Interviewer: The target is a metal-sensitive transcriptional regulator: MPTHQHHDVKKLCQRINRIEGQLGGIRKMLENDEPCDEIIVQLNSARAALQKISQIVLEDHLDYCVIEALRDREREPQVDSMKRALSQYTKMV

The starting nanobody, numbered sequentially along its chain, is: DVQLVESGGGLVQPGGSLRLSCAYSGSISILNFVDWYRQAPGKERELVAGIDFYPYGGADSTNYADSVKGRFTISRDSAKNTVYLQMNSLKPEDTAVYYCNAEAFYGGIFSEYWGQGTQVTVSS

Computed backbone of the complex, before any changes:
Amino acid sequence: MPTHQHHDVKKLCQRINRIEGQLGGIRKMLENDEPCDEIIVQLNSARAALQKISQIVLEDHLDYCVIEALRDREREPQVDSMKRALSQYTKMV
Amino acid sequence: DVQLVESGGGLVQPGGSLRLSCAYSGSISILNFVDWYRQAPGKERELVAGIDFYPYGGADSTNYADSVKGRFTISRDSAKNTVYLQMNSLKPEDTAVYYCNAEAFYGGIFSEYWGQGTQVTVSS
Repeated sequence: MPTHQHHDVKKLCQRINRIEGQLGGIRKMLENDEPCDEIIVQLNSARAALQKISQIVLEDHLDYCVIEALRDREREPQVDSMKRALSQYTKMV
Repeated sequence: DVQLVESGGGLVQPGGSLRLSCAYSGSISILNFVDWYRQAPGKERELVAGIDFYPYGGADSTNYADSVKGRFTISRDSAKNTVYLQMNSLKPEDTAVYYCNAEAFYGGIFSEYWGQGTQVTVSS
């Protein structure tokens, strides 16, 4: 995809680094036989952090598409509809 | 929920030092990092430094913006639930409102938390 220049790569990679650290902490919790409910809380937190990255990447791509559509001036309602549909889809997960 | 409160800002001369504090409270067991941001008048808010602290994850991990490397140090006192930003060799361009920031998943919701900000002014 040659047009991903609108992502803040540093910040997205920082989010990735934090998830890697959190997974390392979860590994140590497992090795130390920490309570299962606490491990599951951390697993759910890591999953939510990954989903946030996916949302940012998709929204950045959609924002780029909106800029291109505004140059044509007739595509803005279609992009808004796509954003609404995506939002509903993430609520179903 | 999580609450963040900054303190320690003030007026200082170029070359001087300040230490900012970010006290965190509430549901702190879900908190895995704290970042410091700053916003100068007419500029966008920018990341200054961050510190990552995970359960059983070993030593805290730190990161810095290029503009502050070697001058600023971020640290944590876990017994006091406080993150510090030690700012040395301050310059007029460091003048800004400084905010601490965190994100956490709690109660099925992924949330951002911000403190109220503390003013740092570097002027002769």

How does it sit?

Designer: Against a mostly helical face. The binder's Asp35, Asp52 and Glu103 pair with the target's Arg18 and Arg15. CDR2 tyrosines cover the target from Gly21 to Glu34, while CDR3 phenylalanines lie around its Ala48. All structures and outcomes here are predictions, with no measured affinities behind them.

Interviewer: What about F33G with F110V? In CDR1, Phe33 rests on the target's Arg18; in CDR3, Phe110 covers its Ala48, Ala49 and Lys52.

Designer: Predicted affinity is higher, and both carry forward. Valine keeps the same partners. Glycine hardly reaches Arg18, but the binder's Ile51 backbone now hydrogen-bonds to it in place of Tyr54's bond, and the binder's Asn32 bonds to the target's Gln22. Less bulk may let the loops settle, though neither substitution is isolated.

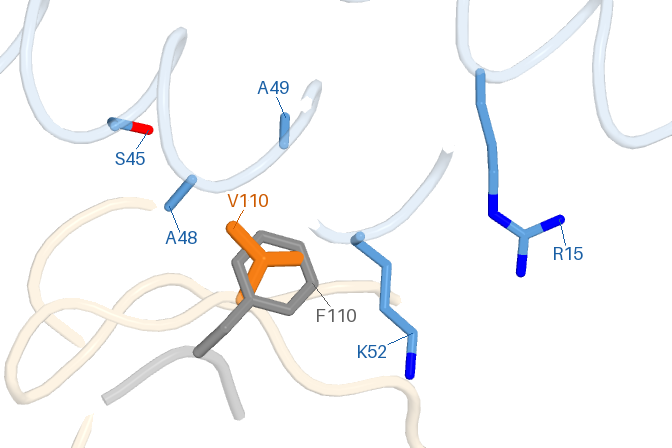
F110V near the target's Ala48, Ala49 and Lys52, with the old side chain gray, the new orange and target residues blue. Each close-up shows one of several predicted models, with close polar atoms joined by dashes; the text goes by what most predictions agree on, which may be fewer bonds.

Interviewer: And I109K, where CDR3's isoleucine grazes the target's Ala48?

Designer: It ranks far worse. Lysine finds no lasting partner, and the binder's Ile30 and Tyr56 lose contacts. The local change explains little of that drop.

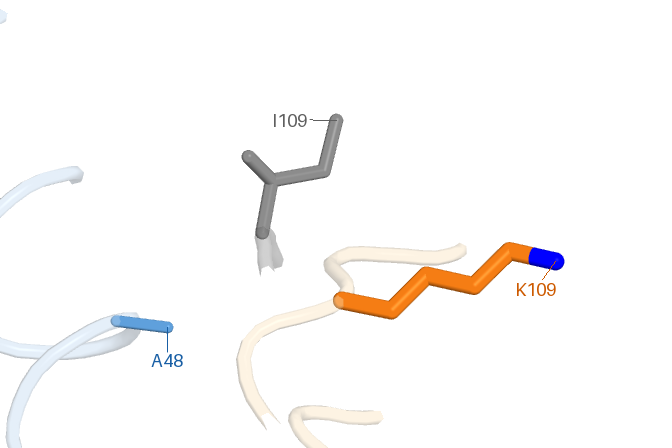
I109K beside the target's Ala48.

Interviewer: What does G33N do? Gly33 only brushes the target's Arg18.

Designer: Computed binding goes down sharply, and no reliable pose emerges. This position may have little room, or need glycine's flexibility.

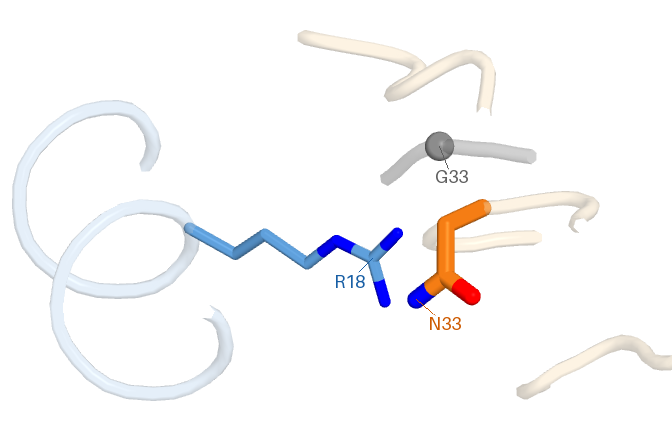
G33N beside the target's Arg18.

Interviewer: Take G50V, Y54F, Y56F and F105E. Gly50 skims the target's Arg18, and Tyr54 its Gly21 and Gln22. Tyr56 contacts target Lys28, Met29, Asn32 and Glu34; Phe105 lies on target Asn44, Ser45 and Ala48.

Designer: The predicted effect is strongly negative. Val50 makes only light contact and Phe54 sits on Gly21. Phe56, lacking a hydroxyl, loses the hydrogen bond to the target's Asn32, and Glu105 gives up most of the ring's packing. Either loss could contribute.

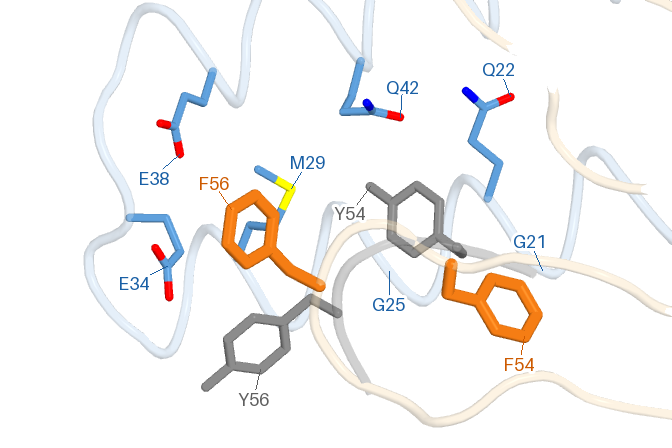
Y56F and Y54F near the target's Gly21, Gln22, Met29 and Glu34.

Interviewer: How about D35S? CDR1's Asp35 hydrogen-bonds to the target's Gln14 and forms a salt bridge with its Arg18.

Designer: That is predicted to weaken binding. Serine hydrogen-bonds to both, but the pose shifts and the binder's Ile30 loses its packing. The negative charge probably helps anchor the nanobody.

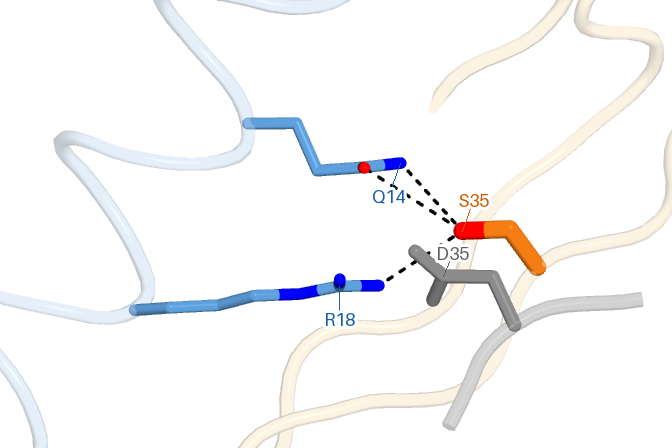
D35S with the target's Gln14 and Arg18.

Interviewer: Consider Y54Q, Y56D, F105Y and V110N. Those tyrosines lie by the target's Gly21 and Met29 respectively, and Phe105 and Val110 share its Ala48.

Designer: The ranking hardly moves, so none is kept. Gln54 grazes Gly21, Asp56 retains only the target's Lys28, and Asn110 loses its Lys52. Tyr105 preserves the ring's contacts. New packing by the binder's Asn32 and Asp35 may offset the losses.

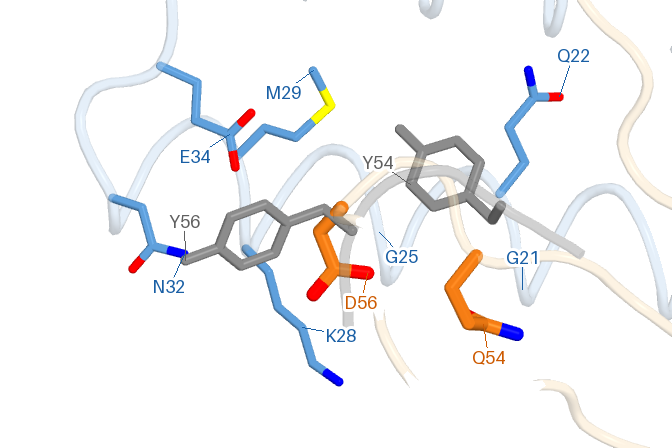
Y56D and Y54Q near the target's Gly21, Lys28 and Met29.

Interviewer: What happens with N32R? This CDR1 asparagine hydrogen-bonds to the target's Gln22.

Designer: Computed binding goes up, making this the best design so far. Arginine bonds to both Gln22 and the target's Ser45, and the binder's Glu103 gains a salt bridge with Arg18, though some contacts elsewhere disappear. The longer side chain probably helps by bridging the two helices.

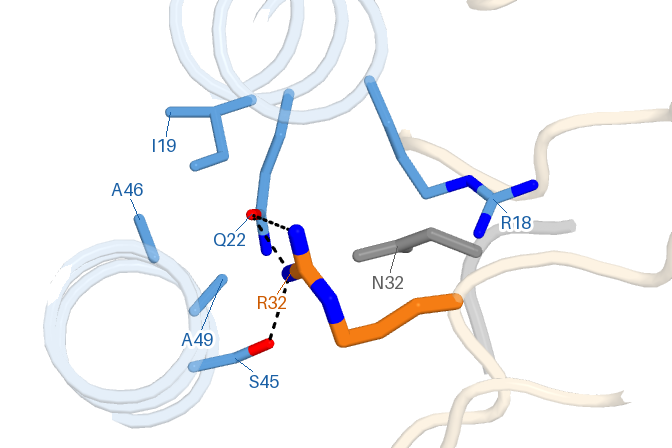
N32R near the target's Gln22 and Ser45.

Interviewer: Suppose we add I30L and F105W. CDR1's Ile30 packs against the target's Val41 and Gln42, and Phe105 against its Asn44, Ser45 and Ala48.

Designer: Predicted affinity is much lower, with no trustworthy pose. Different branching or a larger ring might spoil the fit, but I can't separate them.

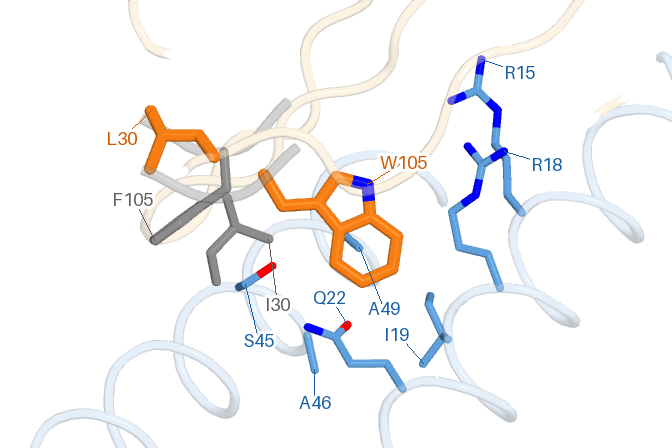
F105W and I30L overlaid on the earlier pose, near the target's Gln22, Ser45 and Ala49.

Interviewer: And D52G with F105E? CDR2's Asp52 is salt-bridged to the target's Arg18, while Phe105 covers the patch around its Ser45.

Designer: This design ranks worse. Gly52 cannot pair with Arg18, and Glu105 only skims Ser45 and Ala48. Gains elsewhere apparently fail to repay the lost charge and packing.

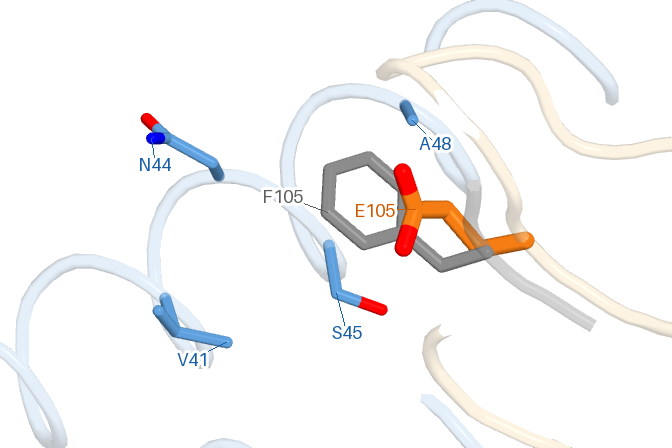
F105E near the target's Asn44, Ser45 and Ala48.

Interviewer: What of Y54P with F105R? Tyr54 now rests on the target's Gly21 and Gln22, and Phe105 on the same Ser45 patch.

Designer: They are predicted to weaken binding greatly, leaving the placement uncertain. Proline may distort CDR2, and arginine brings positive charge toward an already basic face, but both are inferences.

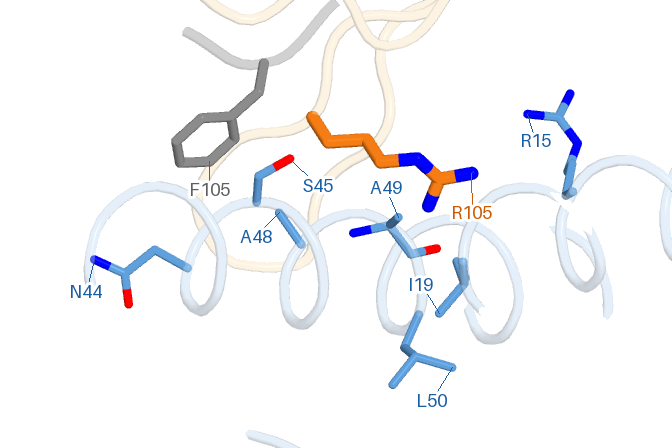
F105R overlaid on the earlier pose, near the target's Asn44, Ser45 and Ala48.

Interviewer: Take Y54Q, P55I, F105Q and V110F. Pro55 contacts the target's Gly25, Met29 and Gln42, Tyr54 its Gly21 and Gln22, and the CDR3 pair its Ala48 region.

Designer: Computed binding falls steeply. Both glutamines make only light contact, Ile55 trades Met29 for Gln22, and Phe110 trades Ala48 for the target's Arg15. The pose shifts, and the binder's Arg32 loses its bond to Gln22. Reshaping both loops may unseat CDR1.

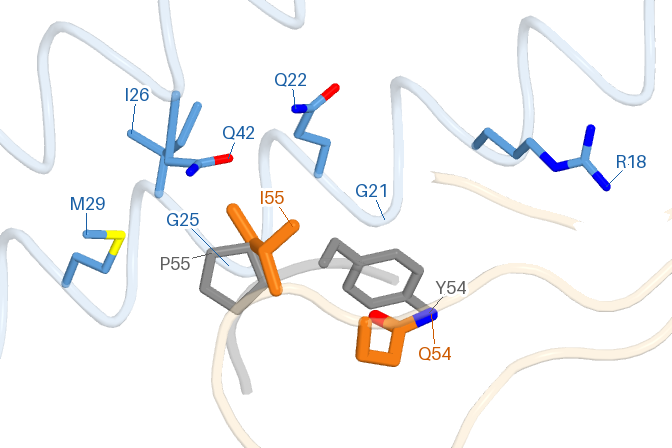
P55I and Y54Q near the target's Gly21, Gln22, Gly25 and Gln42.

Interviewer: How does D35E fare? Asp35 currently pairs with the target's Lys11 and Arg18 and hydrogen-bonds to its Gln14.

Designer: Predicted affinity is essentially unchanged, so aspartate stays. Glutamate keeps both salt bridges but drops the Gln14 bond. Charge seems to matter more than length here.

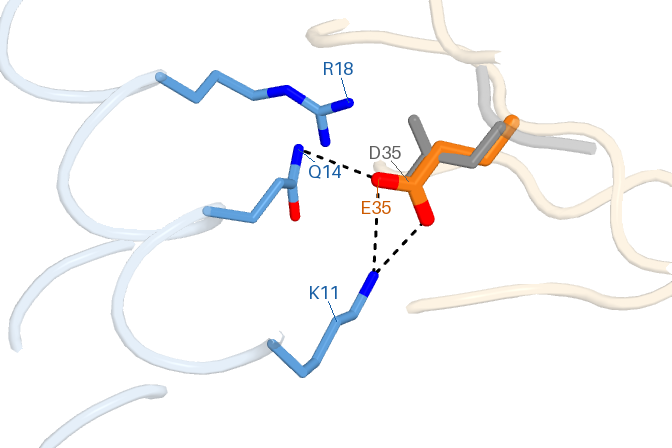
D35E with the target's Lys11, Gln14 and Arg18.

Interviewer: What about G33A, D52T, Y54T and F105P? Gly33 and Asp52 adjoin the target's Arg18, Tyr54 its Gly21 and Gln22, and Phe105 its Ser45.

Designer: That ranks far worse and yields no dependable pose. Removing an acid and two rings plausibly strips away too much, though no single cause stands out.

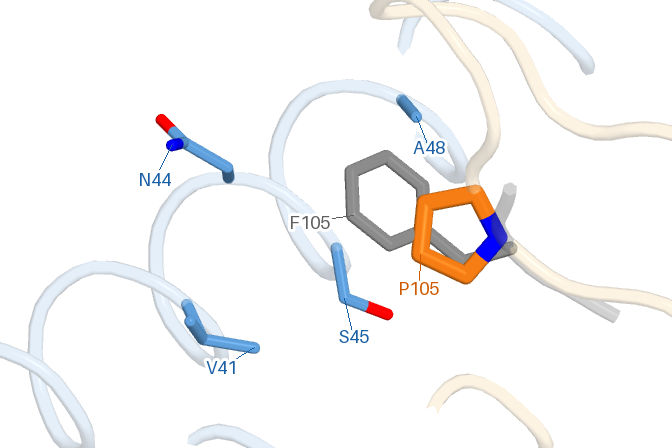
F105P near the target's Asn44, Ser45 and Ala48.

Interviewer: And I109K with Arg32 present? Ile109 still just grazes the target's Ala48.

Designer: The predicted effect is about neutral, and it isn't kept. Lysine grazes Ala48 too. Given the earlier drop, tolerance here seems to depend on context; perhaps Arg32 steadies the pose.

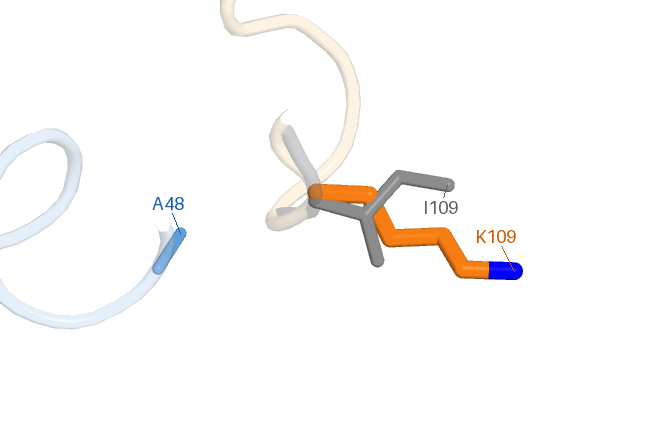
I109K next to the target's Ala48.

Interviewer: Consider D35E, I51F, N101E and E112D. Asp35 engages the target's Lys11, Gln14 and Arg18, and Ile51 brushes Arg18. In CDR3, Asn101 hydrogen-bonds to Lys11, while Glu112 pairs with Lys11 and the target's Arg15.

Designer: Together they are predicted to strengthen binding, giving a new best design so far. Glu101 forms a salt bridge with Lys11, Glu35 holds Gln14 and Arg18, and Asp112 keeps Arg15. Phe51 remains peripheral. The added acid may share out the basic partners better, but the credit belongs to the group.

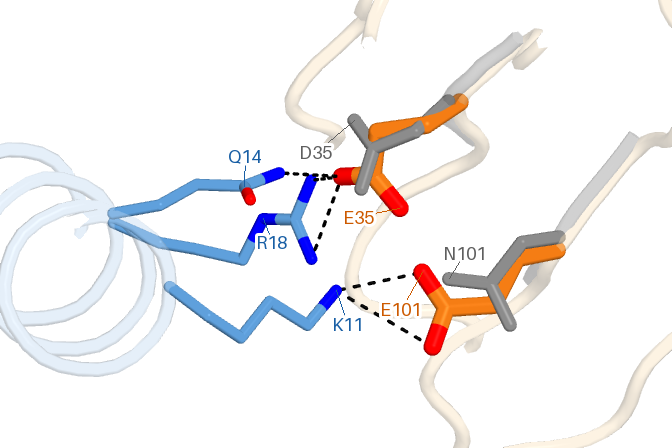
D35E and N101E with the target's Lys11, Gln14 and Arg18.

Interviewer: What about R32N, E35D, G57P and V110F? Arg32 bonds to the target's Gln22 and Ser45, and Glu35 to its Gln14 and Arg18. Gly57 has no stable partner, and Val110 covers target Ala48, Ala49 and Lys52.

Designer: Predicted affinity is far lower. The binder's Asn32 loses both hydrogen bonds, while Asp35 adds a salt bridge with Lys11, Pro57 finds no partner and Phe110 keeps valine's. Losing arginine fits its earlier benefit, though the others may contribute.

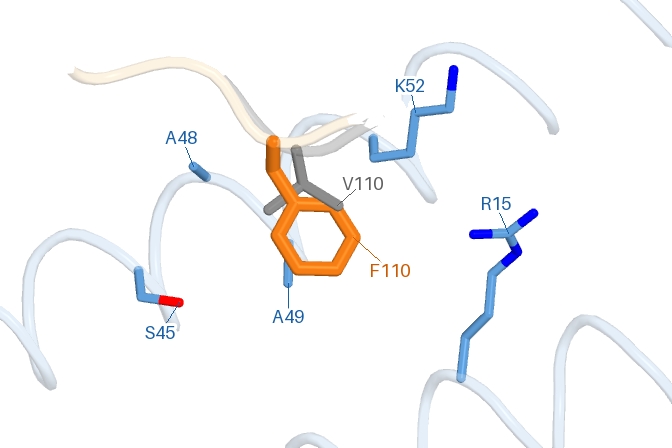
V110F near the target's Ala48, Ala49 and Lys52.

Interviewer: Which design is best overall?

Designer: The one carrying N32R, F33G, D35E, I51F, N101E, F110V and E112D. It ranks far better than the start, with a confidently predicted interface: DVQLVESGGGLVQPGGSLRLSCAYSGSISILRGVEWYRQAPGKERELVAGFDFYPYGGADSTNYADSVKGRFTISRDSAKNTVYLQMNSLKPEDTAVYYCEAEAFYGGIVSDYWGQGTQVTVSS

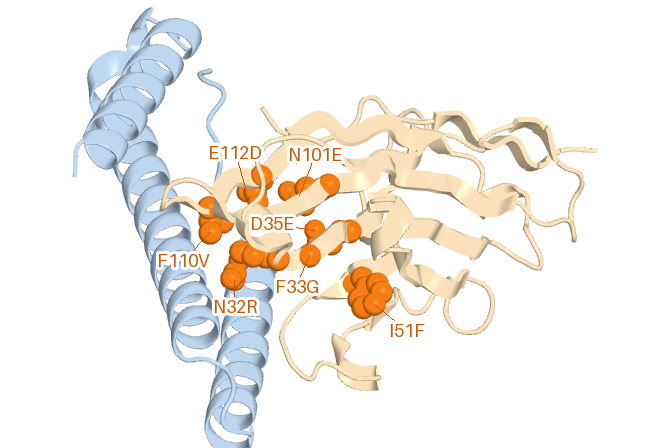
The final complex, target pale blue and binder pale orange, with side chains differing from the start as orange spheres.

Interviewer: So what does this target want from a binder?

Designer: The predictions favor acids at binder positions 35, 52, 101, 103 and 112, facing the target's Lys11, Arg15 and Arg18. They favor arginine at 32, reaching the target's Gln22 and Ser45, and glycine at 33. The binder's Ile30, Tyr54, Pro55, Tyr56, Phe105 and Val110 supply the packing, although their replacements appear only in combinations. Position 105 seems to suit phenylalanine or tyrosine, since every design with another replacement there ranks worse. The predictions argue against removing the acid at 35, putting asparagine at 33, or stripping charge and aromatic packing together.